Q: The target is a plasmid stabilization system protein from Bacillota.

Target sequence: MKIHWRRSAVDSLISLDKWRREIELRPMAAFLRRYINEYFQRQDFSIYIPGKDVVIEGYPINLKLLLLSIGKSGPYKVFYRLEKDEIEILLVRHPRQNEI

Starting minibinder: MSFYALSDAGRIRKARDILAELEPDDADGFTASFLFIAELAQDPVFQRIPELAEYFRRVDIYKDSLDPNDPENIARQKRIRDEVLAILERHA

Predicted complex (target, then binder):
């Protein structure tokens, strides 16, 4: 399974670690990227496509929202698309990123 | 003190210290180094460093492949990290 992180998703990981650094927390984006990649590599998309379909203005159709619970740090919102045999990751958010 | 509350000179020195600890020897090191350098490229303090701005014009630090297990991506990121670190050391 090929996993493509769009520039918007990369920017969201940068913003996550920037936010954490602003409040003197340990960076987490490298771990999240690995966790999300491993999550998708374990999936069999011929059987099940995880997440729910969502429509968000300004985003492509066929967008899925996946909620990933990671210990006490979650749930993370992962917005992605399945195109043919590729996963496109468009955005990763923590619900409290805009606090502070 | 927060990284973003430091003076320009203090932030440059701190960025040098942070980047020096980000060894892109494996998938996590690749990702951490890649994301931090991308953050520096977006930061006005670092955009005002002419040598660094010129480097980011020549080198596409956002190359499409983010496969952290590809040895070629790791090697490329090591070159980028080493060059950016050298620039920061000259300006720290």
């Amino acid at each position: 399974m090929k996993i493509h992180w769009r520039r918007s998703a990369v920017d969201s990981l940068i913003s996550l670690d920037k936010w954490r650094r602003e409040i003197e927390l340990r960076p987490m984006a490298a771990f999240l990227r690995r966790y999300i990649n491993e999550y998708f590599q374990r999936q069999d998309f011929s059987i099940y496509i995880p997440g729910k379909d969502v429509v968000i203005e300004g985003y492509p159709i066929n967008l899925k929202l996946l909620l990933l619970s990671i210990g006490k740090s979650g749930p993370y919102k992962v917005f992605y698309r399945l195109e043919k045999d590729e996963i496109e990751i468009l955005l990763v958010r923590h619900p409290r990123q805009n606090e502070i | 003190m927060s990284f973003y509350a430091l003076s320009d000179a203090g932030r440059i020195r701190k960025a040098r210290d942070i980047l020096a600890e980000l060894e892109p020897d494996d998938a996590d090191g690749f990702t951490a180094s890649f994301l931090f350098i991308a953050e520096l490229a977006q930061d006005p303090v670092f955009q005002r460093i002419p040598e660094l701005a010129e480097y980011f014009r020549r080198v596409d630090i956002y190359k499409d492949s983010l496969d952290p297990n590809d040895p070629e991506n790791i090697a490329r990121q090591k070159r980028i990290r080493d060059e950016v670190l050298a620039i920061l050391e000259r300006h720290a």

All structures and binding effects here are computed predictions, not measurements.

What does the first step, F3L+Y4F+D67Y, do to the binder?

A: The modelled interface deteriorates sharply. In the parent sequence, binder Phe3 and Tyr4 rest against target Arg21, with Tyr4 also hydrogen bonding to it, while Asp67 has no steady contact. The variant cannot be placed reliably. A looser hold on Arg21 is plausible, but the three swaps cannot be separated.

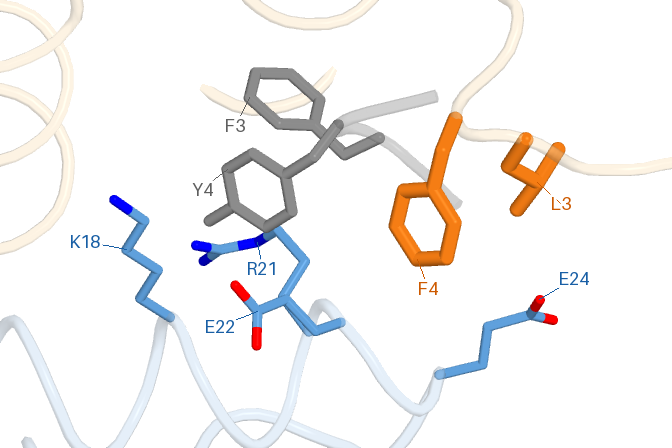
Y4F and F3L are overlaid on the parent pose near target Lys18, Arg21 and Glu22, with old side chains gray, new ones orange and target residues blue. These views use one predicted model apiece and draw its polar contacts as dashes; the description keeps to bonds found in a majority of the models.

Q: What about M1K+Y4F+A38I?

A: This is expected to be a weaker binder. Lacking the tyrosine hydroxyl, binder Phe4 keeps target Lys18 and Glu22 but loses both packing and hydrogen bonding with Arg21, which may explain the decline. Binder Ile38 meets target Ile14 as alanine does, and Lys1 gives up only a faint contact.

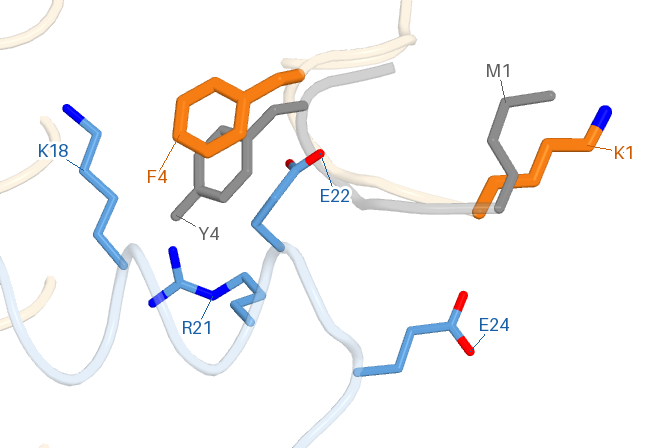
Y4F and M1K are shown with target Lys18, Arg21, Glu22 and Glu24.

Q: How does F34Y+A38G fare?

A: The modelled interface deteriorates greatly, leaving no dependable pose. Binder Phe34 and Ala38, in helix 2, normally cover target Val10 and Ile14. A hydroxyl may suit that nonpolar patch poorly, while glycine removes a methyl group and tends to destabilize helices.

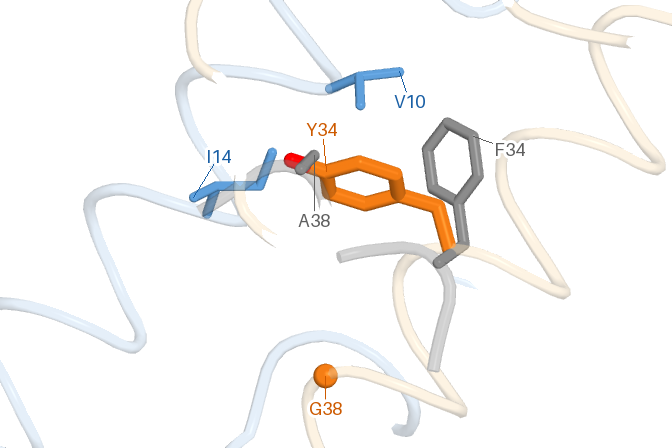
F34Y and A38G appear beside target Val10 and Ile14.

Q: And Y4K+Y62L?

A: The modelled interface improves greatly, and this becomes the parent sequence. Both positions actually lose contacts: binder Lys4 only grazes target Glu22, and Leu62 drops the tyrosine's packing against target Arg7. However, binder Asp60 gains a salt bridge and a backbone hydrogen bond with Arg7, which now also lies near the like-charged binder Lys63. Removing the ring at 62 may let Arg7 reach a better partner, though neither swap is tested alone.

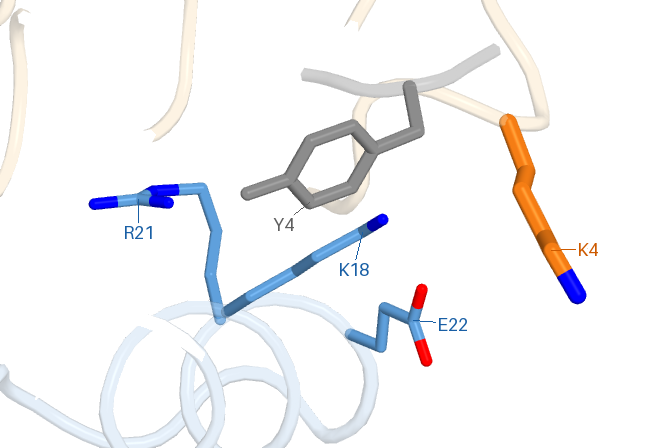
Y4K is shown with target Lys18, Arg21 and Glu22.

Q: What follows from F34L+L66M?

A: A weaker binder is expected, so the parent sequence stays. The smaller Leu34 no longer reaches target Val10. Binder Leu66 touches Val10 too and makes a backbone hydrogen bond to target Arg33, whereas Met66 merely brushes Arg33. Uncovering Val10 from both positions probably contributes.

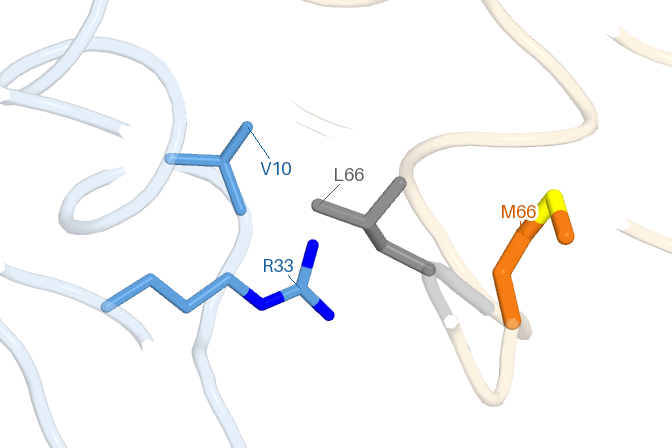
L66M appears with target Val10 and Arg33.

Q: What happens with E39R+D60A?

A: The modelled interface deteriorates severely, and no reliable pose emerges. The swaps remove two salt bridges, from binder Glu39 to target Arg21 and from binder Asp60 to target Arg7. Arginine at 39 would also bring positive charge toward target Lys18 and Arg21, so repulsion may add to the loss.

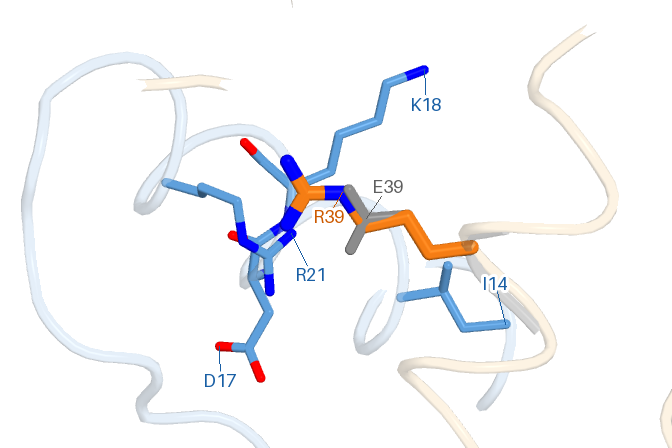
E39R is overlaid on the parent pose near target Asp17, Lys18 and Arg21.

Q: How about K4Y+Q42R+I61V?

A: It is expected to be a much weaker binder, with no trustworthy placement. Beforehand, binder Lys4 and Gln42 touch the target only lightly, and Ile61 has no steady contact. Arg42 might be repelled by target Lys18, but these sparse contacts do not settle the cause.

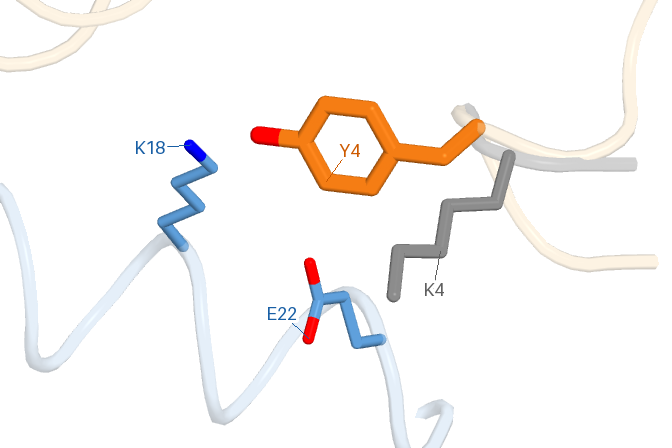
K4Y is superimposed on the parent pose beside target Lys18 and Glu22.

Q: What does A38F+P68Y do?

A: The modelled interface deteriorates sharply, and the pose becomes uncertain. In the parent sequence, Ala38 sits against target Ile14 and Pro68 against target Arg33. Phenylalanine may be too large for the alanine's space, and replacing proline may loosen the binder's loop.

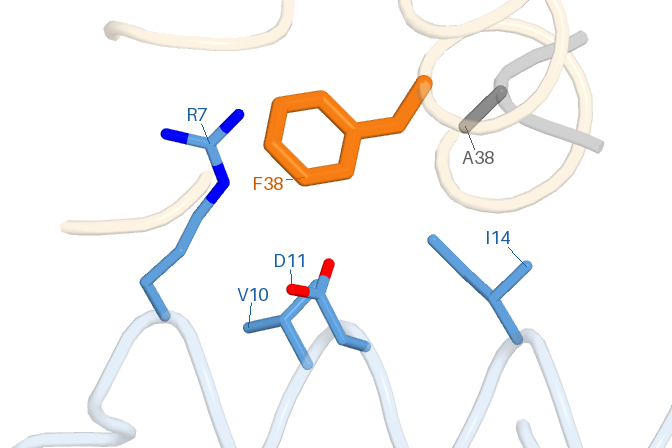
A38F is shown among target Arg7, Val10, Asp11 and Ile14.

Q: And the step M1K+D64A?

A: A much weaker binder is expected. Binder Asp64, in helix 4, forms a salt bridge with target Arg7 that alanine cannot make, and binder Phe34 also slips off target Val10. Met1 has only glancing contacts to lose, so the missing acid is the likelier cause.

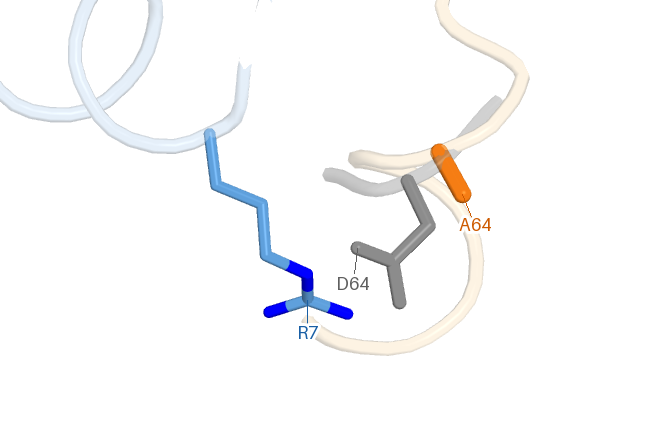
D64A appears next to target Arg7.

Q: Where does D28R+E39Q+K63W lead?

A: The modelled interface deteriorates badly, with no convincing pose. Each swap removes a charge pair: binder Asp28 with target Arg34, binder Glu39 with target Arg21, and binder Lys63 with target Asp11. This suggests that matching charges matters, without showing which pair matters most.

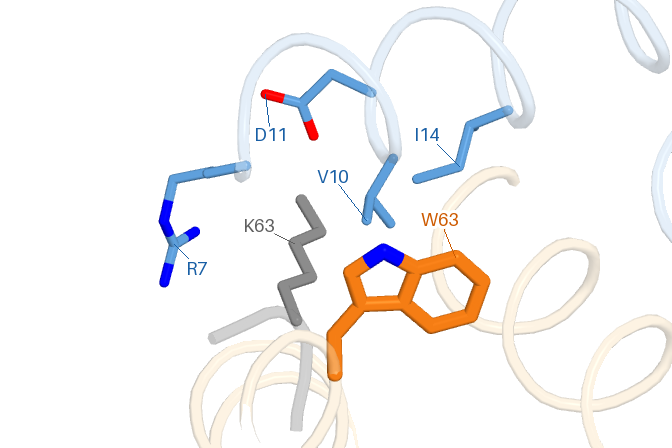
K63W is overlaid on the parent pose near target Arg7, Val10 and Asp11.

Q: What about I18E+L35W?

A: This is expected to be a far weaker binder, and its position on the target is unresolved. Binder Leu35 normally nestles among target Leu13, Ile14 and Ala29, where tryptophan may be too bulky. Binder Ile18 only skims target Arg21, but a charge there could disturb the packing of helix 1.

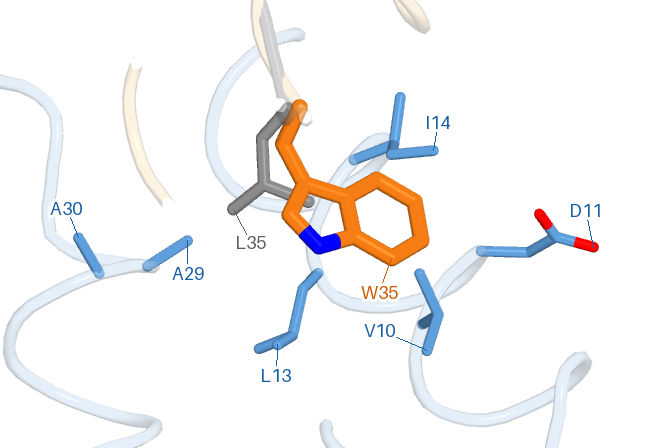
L35W is superimposed on the parent pose among target Leu13, Ile14, Ala29 and Ala30.

Q: How does T31K+E39D turn out?

A: The modelled interface deteriorates greatly, and the binder has no settled placement. Aspartate keeps the charge of binder Glu39 but may be too short to pair well with target Arg21. Binder Thr31 lies against target Ala30, where a long lysine could be crowded or repelled by nearby target arginines.

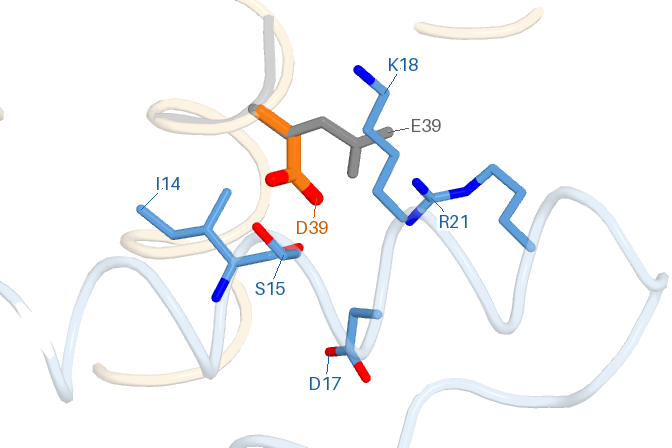
E39D is overlaid on the parent pose beside target Ile14, Asp17, Lys18 and Arg21.

Q: What comes of K63R+L66M?

A: A much weaker binder is expected. Binder Arg63 keeps the lysine's contacts, including the salt bridge to target Asp11. Met66 rests on target Arg33 but loses the backbone hydrogen bond and the contact with target Val10, while binder Leu35 leaves target Ala29. Both steps containing L66M fare poorly, which casts suspicion on it without isolating it.

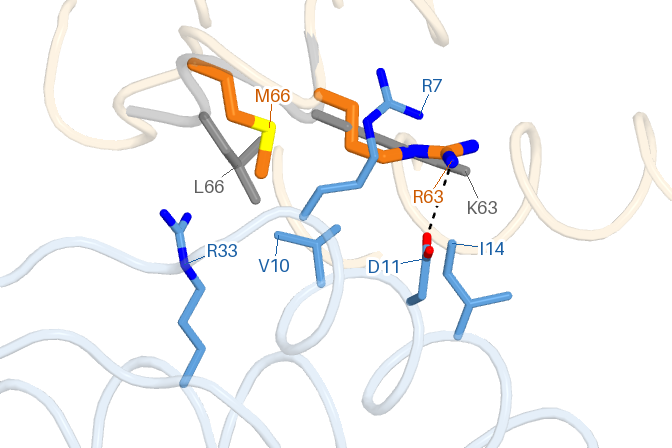
K63R and L66M are shown with target Arg7, Val10, Asp11 and Arg33.

Q: And M1L+A38V+K63L?

A: The modelled interface deteriorates markedly, and the pose shifts. Binder Leu63 still touches target Val10 but cannot pair with Asp11. Val38 stays on target Ile14, and Leu1 has no steady partner. Binder Phe34 and Leu35 lose packing, and Asp60 loses its backbone hydrogen bond. Either the missing charge or the branched valine could be displacing the binder.

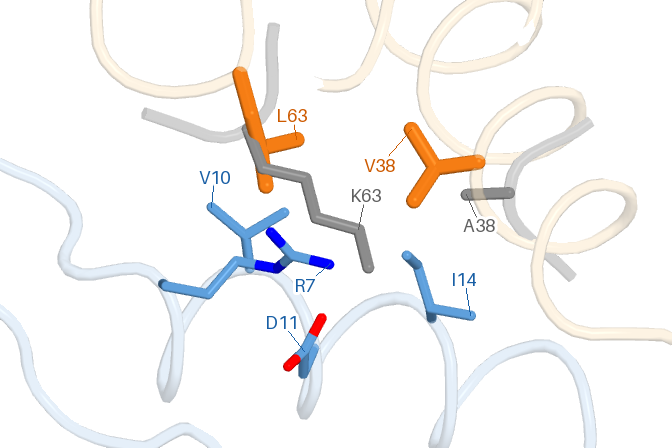
K63L and A38V appear with target Arg7, Val10, Asp11 and Ile14.

Q: What does K4Y+D8P+L35F give?

A: This is expected to be a stronger binder, and it becomes the parent sequence. Binder Phe35 keeps target Leu13, Ile14 and Ala29 and extends to Ala30 and Arg33, suggesting that the ring fills this patch more fully. The restored Tyr4 lies against target Lys18, Arg21 and Glu22, while Pro8 makes no steady contact. Binder Glu39 gains packing with Arg21, though it also approaches the like-charged target Asp17. The gain belongs to the three swaps together.

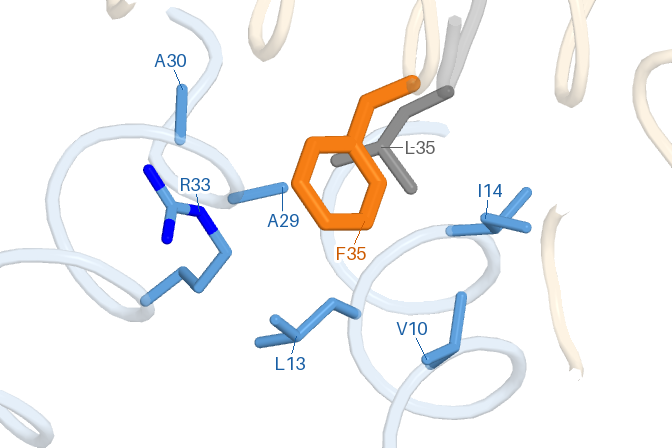
L35F is shown among target Leu13, Ile14, Ala29, Ala30 and Arg33.

Q: How does M1P+S65D+E89A fare?

A: The modelled interface deteriorates severely, with no reliable pose. In the parent sequence, Met1 just grazes target Glu24, and neither Ser65 nor Glu89 steadily touches the target, so the contacts do not explain this result.

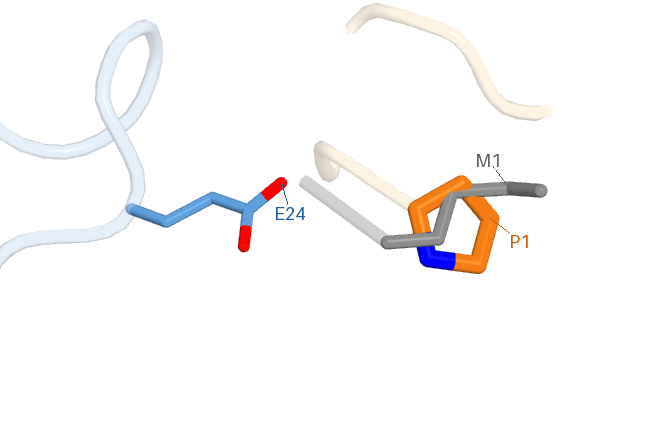
M1P appears near target Glu24.

Q: What about F35L+L62Y?

A: A far weaker binder is expected, and the parent sequence stays. Binder Leu35 falls short of target Ala30 and Arg33, Tyr62 returns to target Arg7, and Glu39 loses its packing with target Arg21. This supports Phe35 and Leu62 as a pair, without dividing the credit.

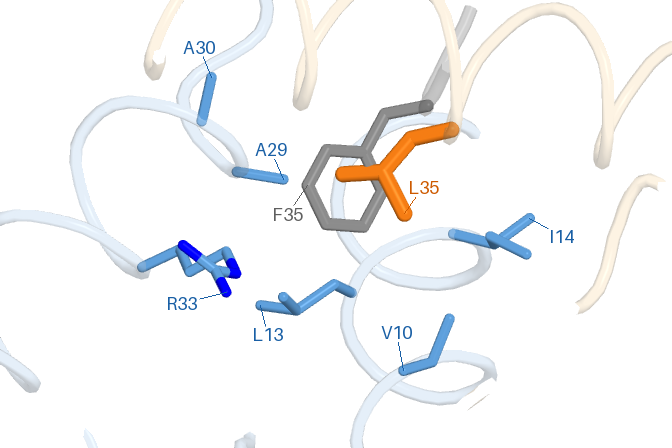
F35L is shown with target Leu13, Ile14, Ala29, Ala30 and Arg33.

Q: Which design comes out best overall?

A: It is the one produced by K4Y+D8P+L35F: MSFYALSPAGRIRKARDILAELEPDDADGFTASFFFIAELAQDPVFQRIPELAEYFRRVDILKDSLDPNDPENIARQKRIRDEVLAILERHA

Because Tyr4 is restored, it differs from the start only by D8P+L35F+Y62L. It is expected to be a much stronger binder than the start, and its interface is modelled with confidence.

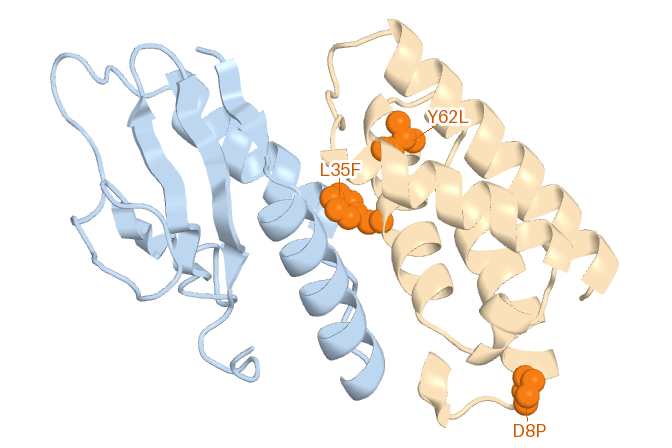
The final complex has the target in pale blue and the binder in pale orange, with side chains that differ from the start as orange spheres.

Q: What does this target want from a binder?

A: The predictions favor a nonpolar center on binder helix 2: Phe34 against target Val10, a small Ala38 against target Ile14, and Phe35 spanning target Leu13, Ile14, Ala29, Ala30 and Arg33.

Around it, they favor complementary charges. Binder Asp60 and Asp64 pair with target Arg7, Glu39 with target Arg21, Asp28 with target Arg34, and Lys63 with target Asp11. In the binder's loops, the best design keeps aromatic Phe3 and Tyr4 against target Arg21 and Leu66 against target Arg33. It also has leucine at 62, although tyrosine there touches the target more.

The predictions argue against removing or reversing those charges, shortening Glu39, replacing Phe34 or Ala38, and using tryptophan at 35 or methionine at 66. Each of these preferences is inferred from swaps made in combination.